The target is a sigma-70 family RNA polymerase sigma factor from Bacillaceae, possibly just one domain: MKESLYRYLIKCSVAELPPEKQLFYNFVQDVEYAYEVQAETPDQYFDLLVKHHPYVQAAEHFQLPVETARNLMIEIEQEIRNAADNRMKQVYWLDYTQQVSAIEHSNKQYFFIGM

The starting binder is a nanobody (VHH), numbered sequentially along its chain: QVQLVESGGGLVQAGDSLRLSCAASGRTFSFRFMGWFRQAPGKERERVASINDDGDSTDYADSVKGRFTISRDNAKRTLYLQMNTLKPEDTAVYYCAAKEEYFPLYWGQGTQVTVSS

Predicted structure:
Amino acid sequence: MKESLYRYLIKCSVAELPPEKQLFYNFVQDVEYAYEVQAETPDQYFDLLVKHHPYVQAAEHFQLPVETARNLMIEIEQEIRNAADNRMKQVYWLDYTQQVSAIEHSNKQYFFIGM
Amino acid sequence: QVQLVESGGGLVQAGDSLRLSCAASGRTFSFRFMGWFRQAPGKERERVASINDDGDSTDYADSVKGRFTISRDNAKRTLYLQMNTLKPEDTAVYYCAAKEEYFPLYWGQGTQVTVSS
């Protein structure tokens, strides 16, 4: 599996979320990124995530009950993962088709933009 | 969705060994980091051990070094904690945690470990 392609498809899936879900998701990712930069080891990163869980900070920022913020993050994750996984399956089928048609002197590259 | 399910807990005596397992179910590809955490009654949850995706980098809390061993089997998507020379201080609910890029930290439901003297 090509990890860079999966990362691209996740970004596409995030961009298709409603704007308020995009803002929430991006806020949580910014918090996690800040923890990753701050931490010197995986253990320190885990400690930050456990002690200062990003959805709790998101709840404060967006003025939501903590349980609502937690459930919203889970919902967004499921939407992103489902969309990215479905697109990845579609990419495998397109790649297989391209490999088969390469014997017949076809174009060597399909674009994968546009989902 | 990803679910983590711990097993292997129980009641044992000081000096005994236990092996905890954490199985990931659902759509999982790769976890960048996995770890074991524990929480005793009235205390904050604490990290016990952590391991990276390849298993070549591990870290342990000072209180368990030399007694506990973390490992993972990526083909089975299972995390393990071998706990040797258990002490009453090790009594806690043990939680499995996993981190996948772009997604929140996943937690298991926990498994109780009770060590009697």

The site is helical. The nanobody's CDR3 reaches target I10, I80 and the charged E32, E77 and R81, while CDR1, CDR2 and framework residues cover target F46 and its neighbors P42, D43, L49 and V50. Every structure and outcome here is computed, and no binding has been measured. Each mutant is built on the best design so far, the working design, and compared with it.

The first mutant combines Y102->R and F103->W in CDR3. Y102 lies against target R7 and I10, with a backbone hydrogen bond to Y25, and F103 sits among target I10, E77, I80 and R81. The calculation strongly disfavors the pair. It finds no reliable binding pose, so there are no new contacts to interpret, and the starting design stays.

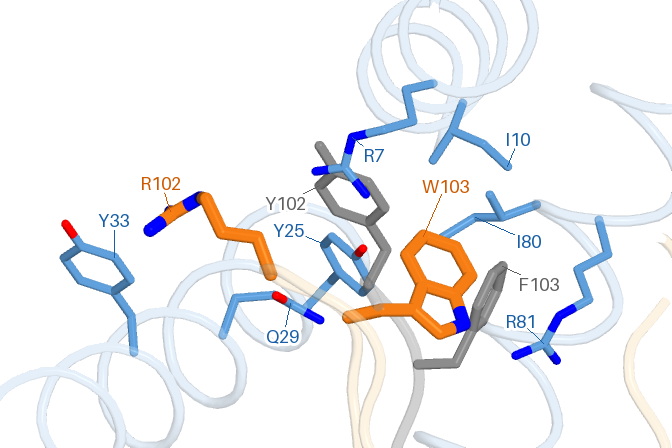
Y102->R and F103->W near target R7, I10, I80 and R81, with old side chains in gray, new ones in orange and target residues in blue. Each close-up shows one of several predicted models, with close polar atoms joined by dashes; the text follows the consensus of the predictions, so the two can differ.

F33->L changes a CDR1 residue resting on target P42 and F46. This is a predicted gain, and it becomes the working design. Leucine keeps both contacts and adds target Y45, perhaps because a smaller, branched hydrophobe fits this corner more easily than a flat ring.

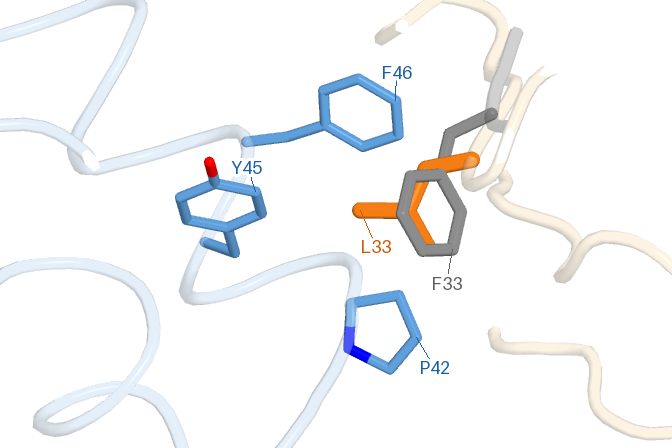
F33->L beside target P42, Y45 and F46.

Next come P104->Y and L105->W in CDR3, where the proline touches target M73 and the leucine touches target F46 and L49. The mutant scores far below the working design and is dropped. It cannot be placed on the target with confidence. Crowding is plausible, but this test cannot say which ring is responsible.

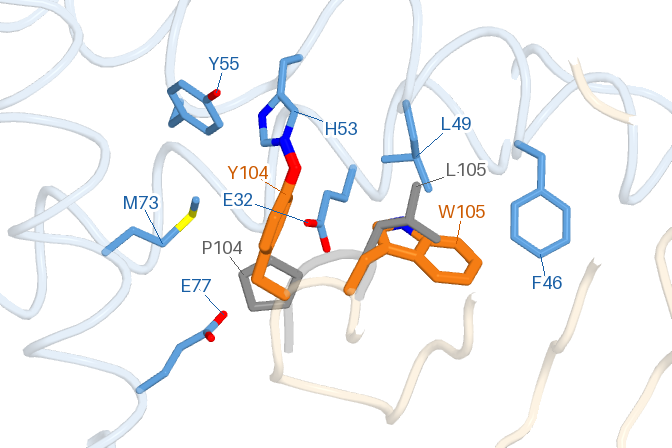
P104->Y and L105->W near target F46, L49, M73 and E77.

L33->K is paired with S50->T in CDR2. L33 contacts target P42, Y45 and F46, and S50 also leans on F46. The result is a poorer predicted binder, so neither is kept. K33 misses target Y45, while T50 retains F46 and hydrogen-bonds to target D43. A charge on this hydrophobic patch or extra bulk at 50 could each be the cost.

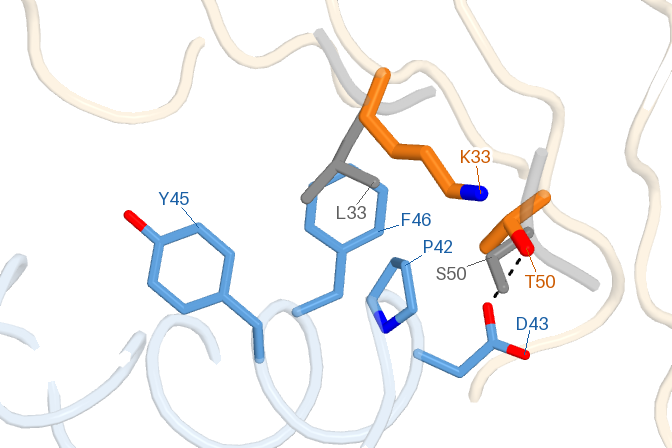
L33->K and S50->T with target P42, D43, Y45 and F46.

D54->N removes a charge from a CDR2 position with no persistent target contact. The prediction is essentially unchanged, and D54 stays. Asparagine makes no lasting contact either, so the position probably lies outside the interface.

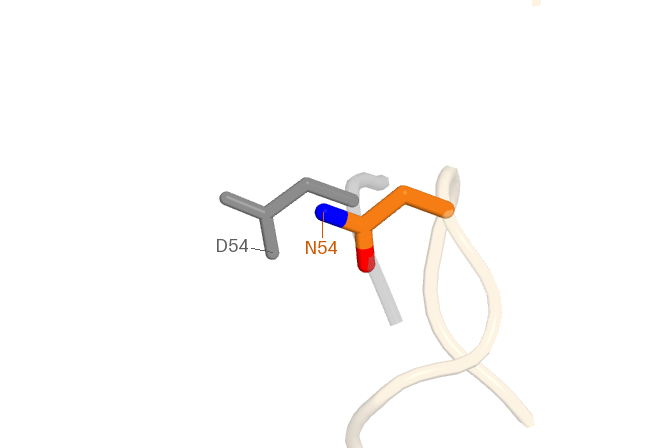
D54->N, with no target residue near enough to draw.

S50->L puts a larger hydrophobe where the serine meets target F46. It brings a large predicted loss and is discarded. Leucine touches target D43 and F46, but the binder's F29 loses target E3 and its L33 loses target Y45. There may be too little room, and a greasy group is a poor neighbor for D43's carboxylate.

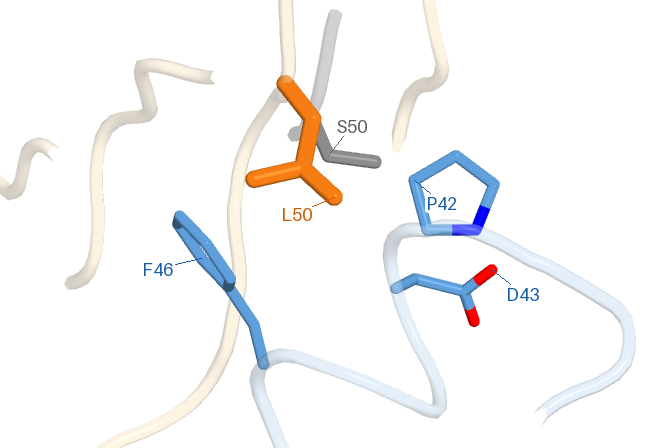
S50->L among target P42, D43 and F46.

D59->E lengthens a CDR2 acid that sits against target D43, another acid. The two versions score about level, so D59 remains. The binder's S50 gains a hydrogen bond to D43, but glutamate leaves the like charges close together, which likely explains the tie.

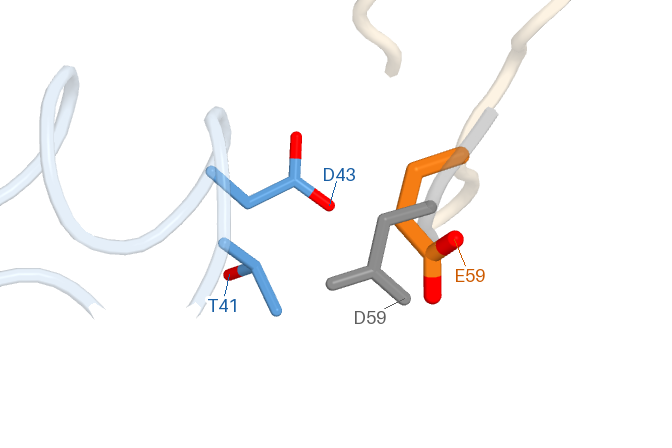
D59->E near target T41 and D43.

Another mutant joins R27->H in CDR1 with A97->Y in CDR3. R27 forms a salt bridge with target D85 and a backbone hydrogen bond to target R81, while A97 only grazes target F46. Together they are predicted to destabilize the complex severely, and both are left behind. H27 merely rests on R81, Y97 reaches target V50, and the nanobody shifts, taking its F29 off target E3 and Y6 and its L33 off target P42. The lost bridge, a tyrosine acting as a wedge, or both could be to blame.

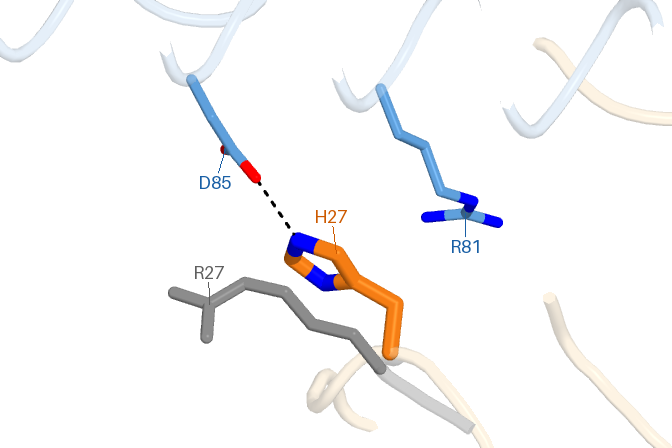
R27->H near target R81 and D85, with the old binder overlaid on the new pose.

L105->F swaps the leucine on target F46 and L49 for a ring. The calculation disfavors it, and leucine stays. Phenylalanine adds target V50, yet the binder's L33 loses target Y45. Together with the earlier tryptophan mutant, this suggests the spot accommodates aromatic bulk poorly.

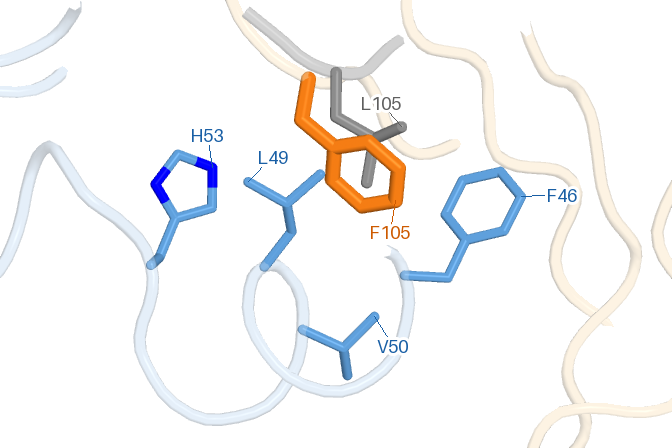
L105->F with target F46, L49, V50 and H53.

G35->S adds a side chain to a CDR1 glycine that just brushes target F46. The mutant scores below the working design and is set aside. S35 now presses on F46, while the binder's S50 leaves that ring and hydrogen-bonds to target D43. The gap over the glycine may be space that F46 needs.

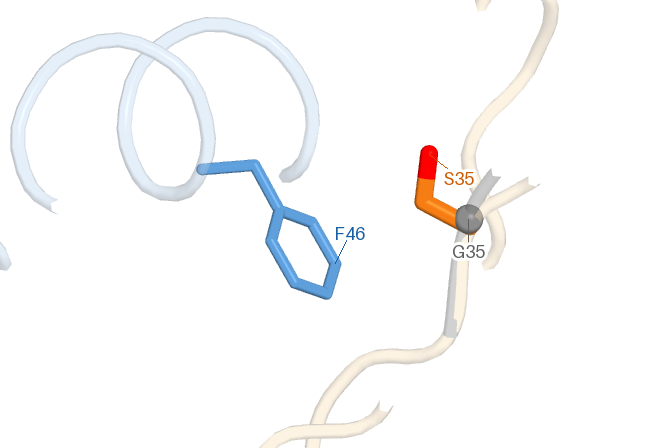
G35->S facing target F46.

F29->S in CDR1 is tried with S50->K. F29 covers target E3, Y6 and R7, and S50 touches target F46. This is a much poorer predicted binder, and neither mutation is retained. S29 holds only Y6. K50 gains a salt bridge to target D47 and a hydrogen bond to the D43 backbone, but the binder's R47 loses its bridge to D43. The stripped aromatic packing and the crowding at 50 may both contribute.

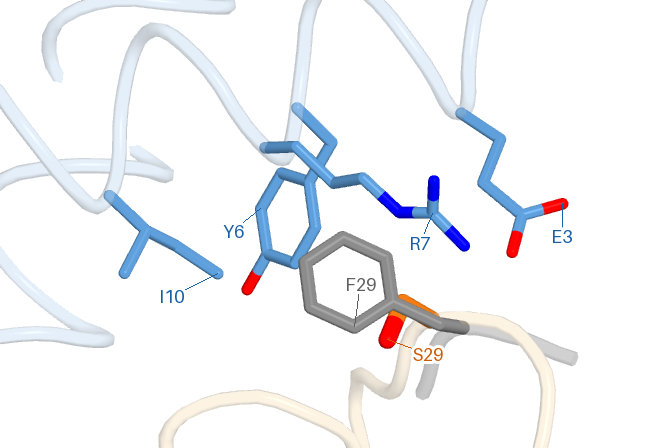
F29->S near target E3, Y6, R7 and I10.

Y102->R is now tested alone. In the working design the tyrosine lies along target R7, I10 and K11, and its backbone bonds to target Y25 and Q29. The outcome is a predicted loss, so Y102 stays. Arginine keeps only I10 and Y25, probably because a positive side chain is unwelcome beside R7 and K11. The first mutant's drop was larger, hinting that F103->W added a penalty, though the backgrounds differ.

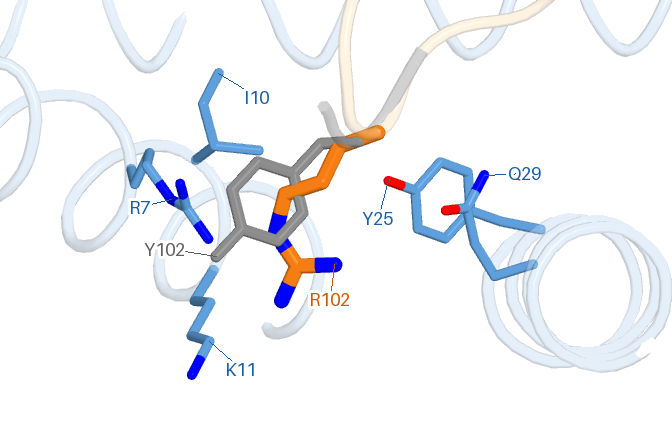
Y102->R with target R7, I10, K11, Y25 and Q29.

Y106->Q replaces a CDR3 tyrosine that rests on target E77 and hydrogen-bonds to both E77 and R81. The calculation favors it, and it joins L33 in the working design. Glutamine hardly reaches either residue. The binder's V2 settles against target R81, while its R27 loses the backbone bond there. These contacts do not explain the gain.

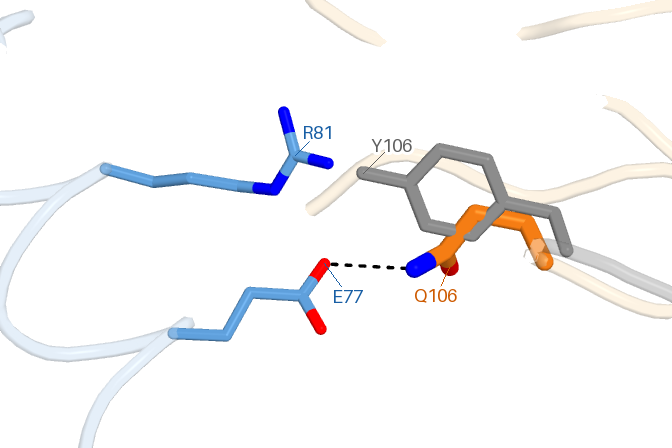
Y106->Q beside target E77 and R81.

P104->Y is also tested singly, replacing a proline that now touches target M73 and E77. The calculation sees no real difference, and proline is retained. Tyrosine adds target I74 and a backbone hydrogen bond to E77, so more contact need not mean tighter predicted binding. Its tolerance here points toward L105->W as the likelier trouble in the earlier pair.

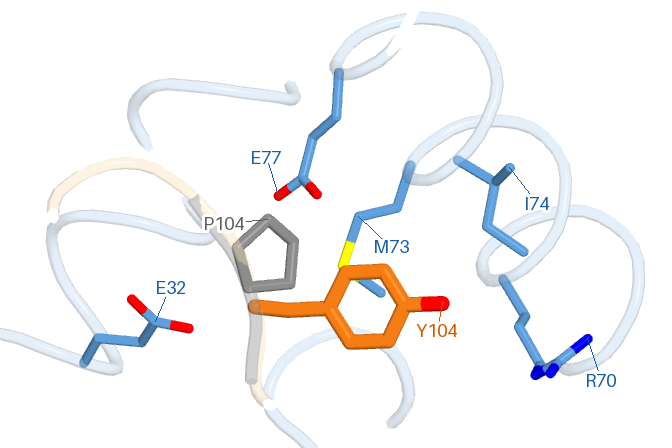
P104->Y near target M73, I74 and E77.

F103->L trims the ring lodged among target I10, E77, I80 and R81. The predicted loss is large, and F103 stays. Leucine keeps the others but lets go of E77, and the binder's Y102 slips off target R7. The phenyl ring likely fills this pocket and steadies the loop around it.

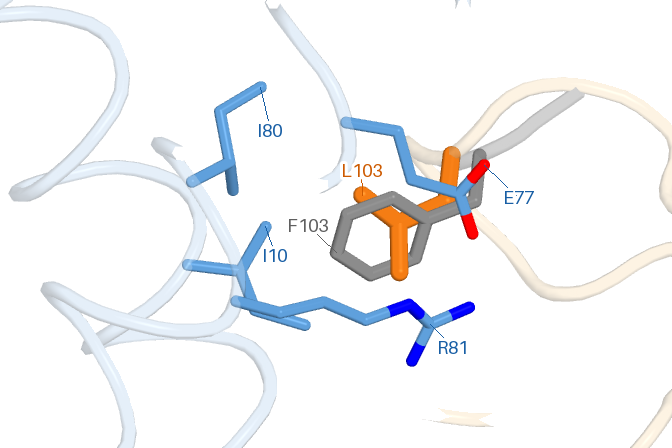
F103->L among target I10, E77, I80 and R81.

R32->Y in CDR1 comes with P104->S. R32 forms a salt bridge with target E36, and P104 contacts target M73 and E77. The pair is predicted to stabilize the complex and becomes the working design. Y32 gives up the bridge but packs against target Y45 and hydrogen-bonds to it. S104 keeps M73 and bonds to E77 through both backbone and side chain. Either could help, though tyrosine at 104 also made a backbone bond without benefit, and neither mutation is tested alone.

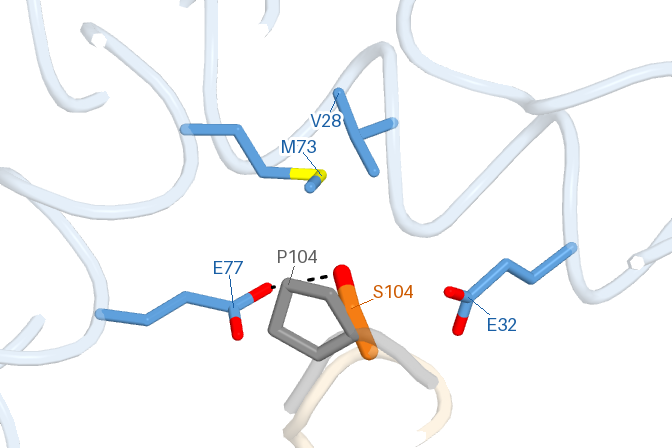
P104->S near target V28, E32, M73 and E77.

That makes the best design overall the one carrying R32->Y, F33->L, P104->S and Y106->Q. It scores far above the start, with a confidently modelled interface: QVQLVESGGGLVQAGDSLRLSCAASGRTFSFYLMGWFRQAPGKERERVASINDDGDSTDYADSVKGRFTISRDNAKRTLYLQMNTLKPEDTAVYYCAAKEEYFSLQWGQGTQVTVSS

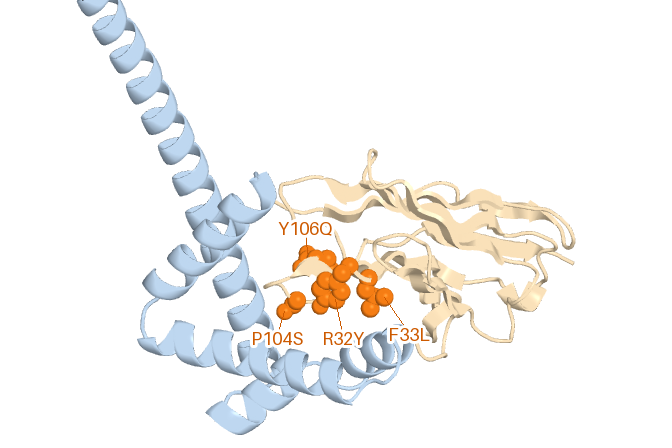
The complete final complex, with the target in pale blue, the binder in pale orange and the changed side chains as orange spheres.

For this target, the predictions favor two well-fitted hydrophobic patches. One takes the binder's F103 between target I10 and I80, with Y102 along target R7 and K11 and F29 near target Y6. The other centers on target F46, which favors leucines at binder positions 33 and 105 and small residues at 35 and 50, with framework F37 alongside. At the edges, the best model pairs binder R27, R47, K99 and E100 with target D85, D43, E32 and R81 respectively, though none of these bridges is tested in isolation. Glutamine is favored over tyrosine at 106, and Y32 with S104 is favored as a pair.

The calculations argue against shrinking F103, putting a positive charge at 102, or adding bulk around target F46, even when it creates new contacts. Conservative swaps at binder positions 54 and 59 make little predicted difference.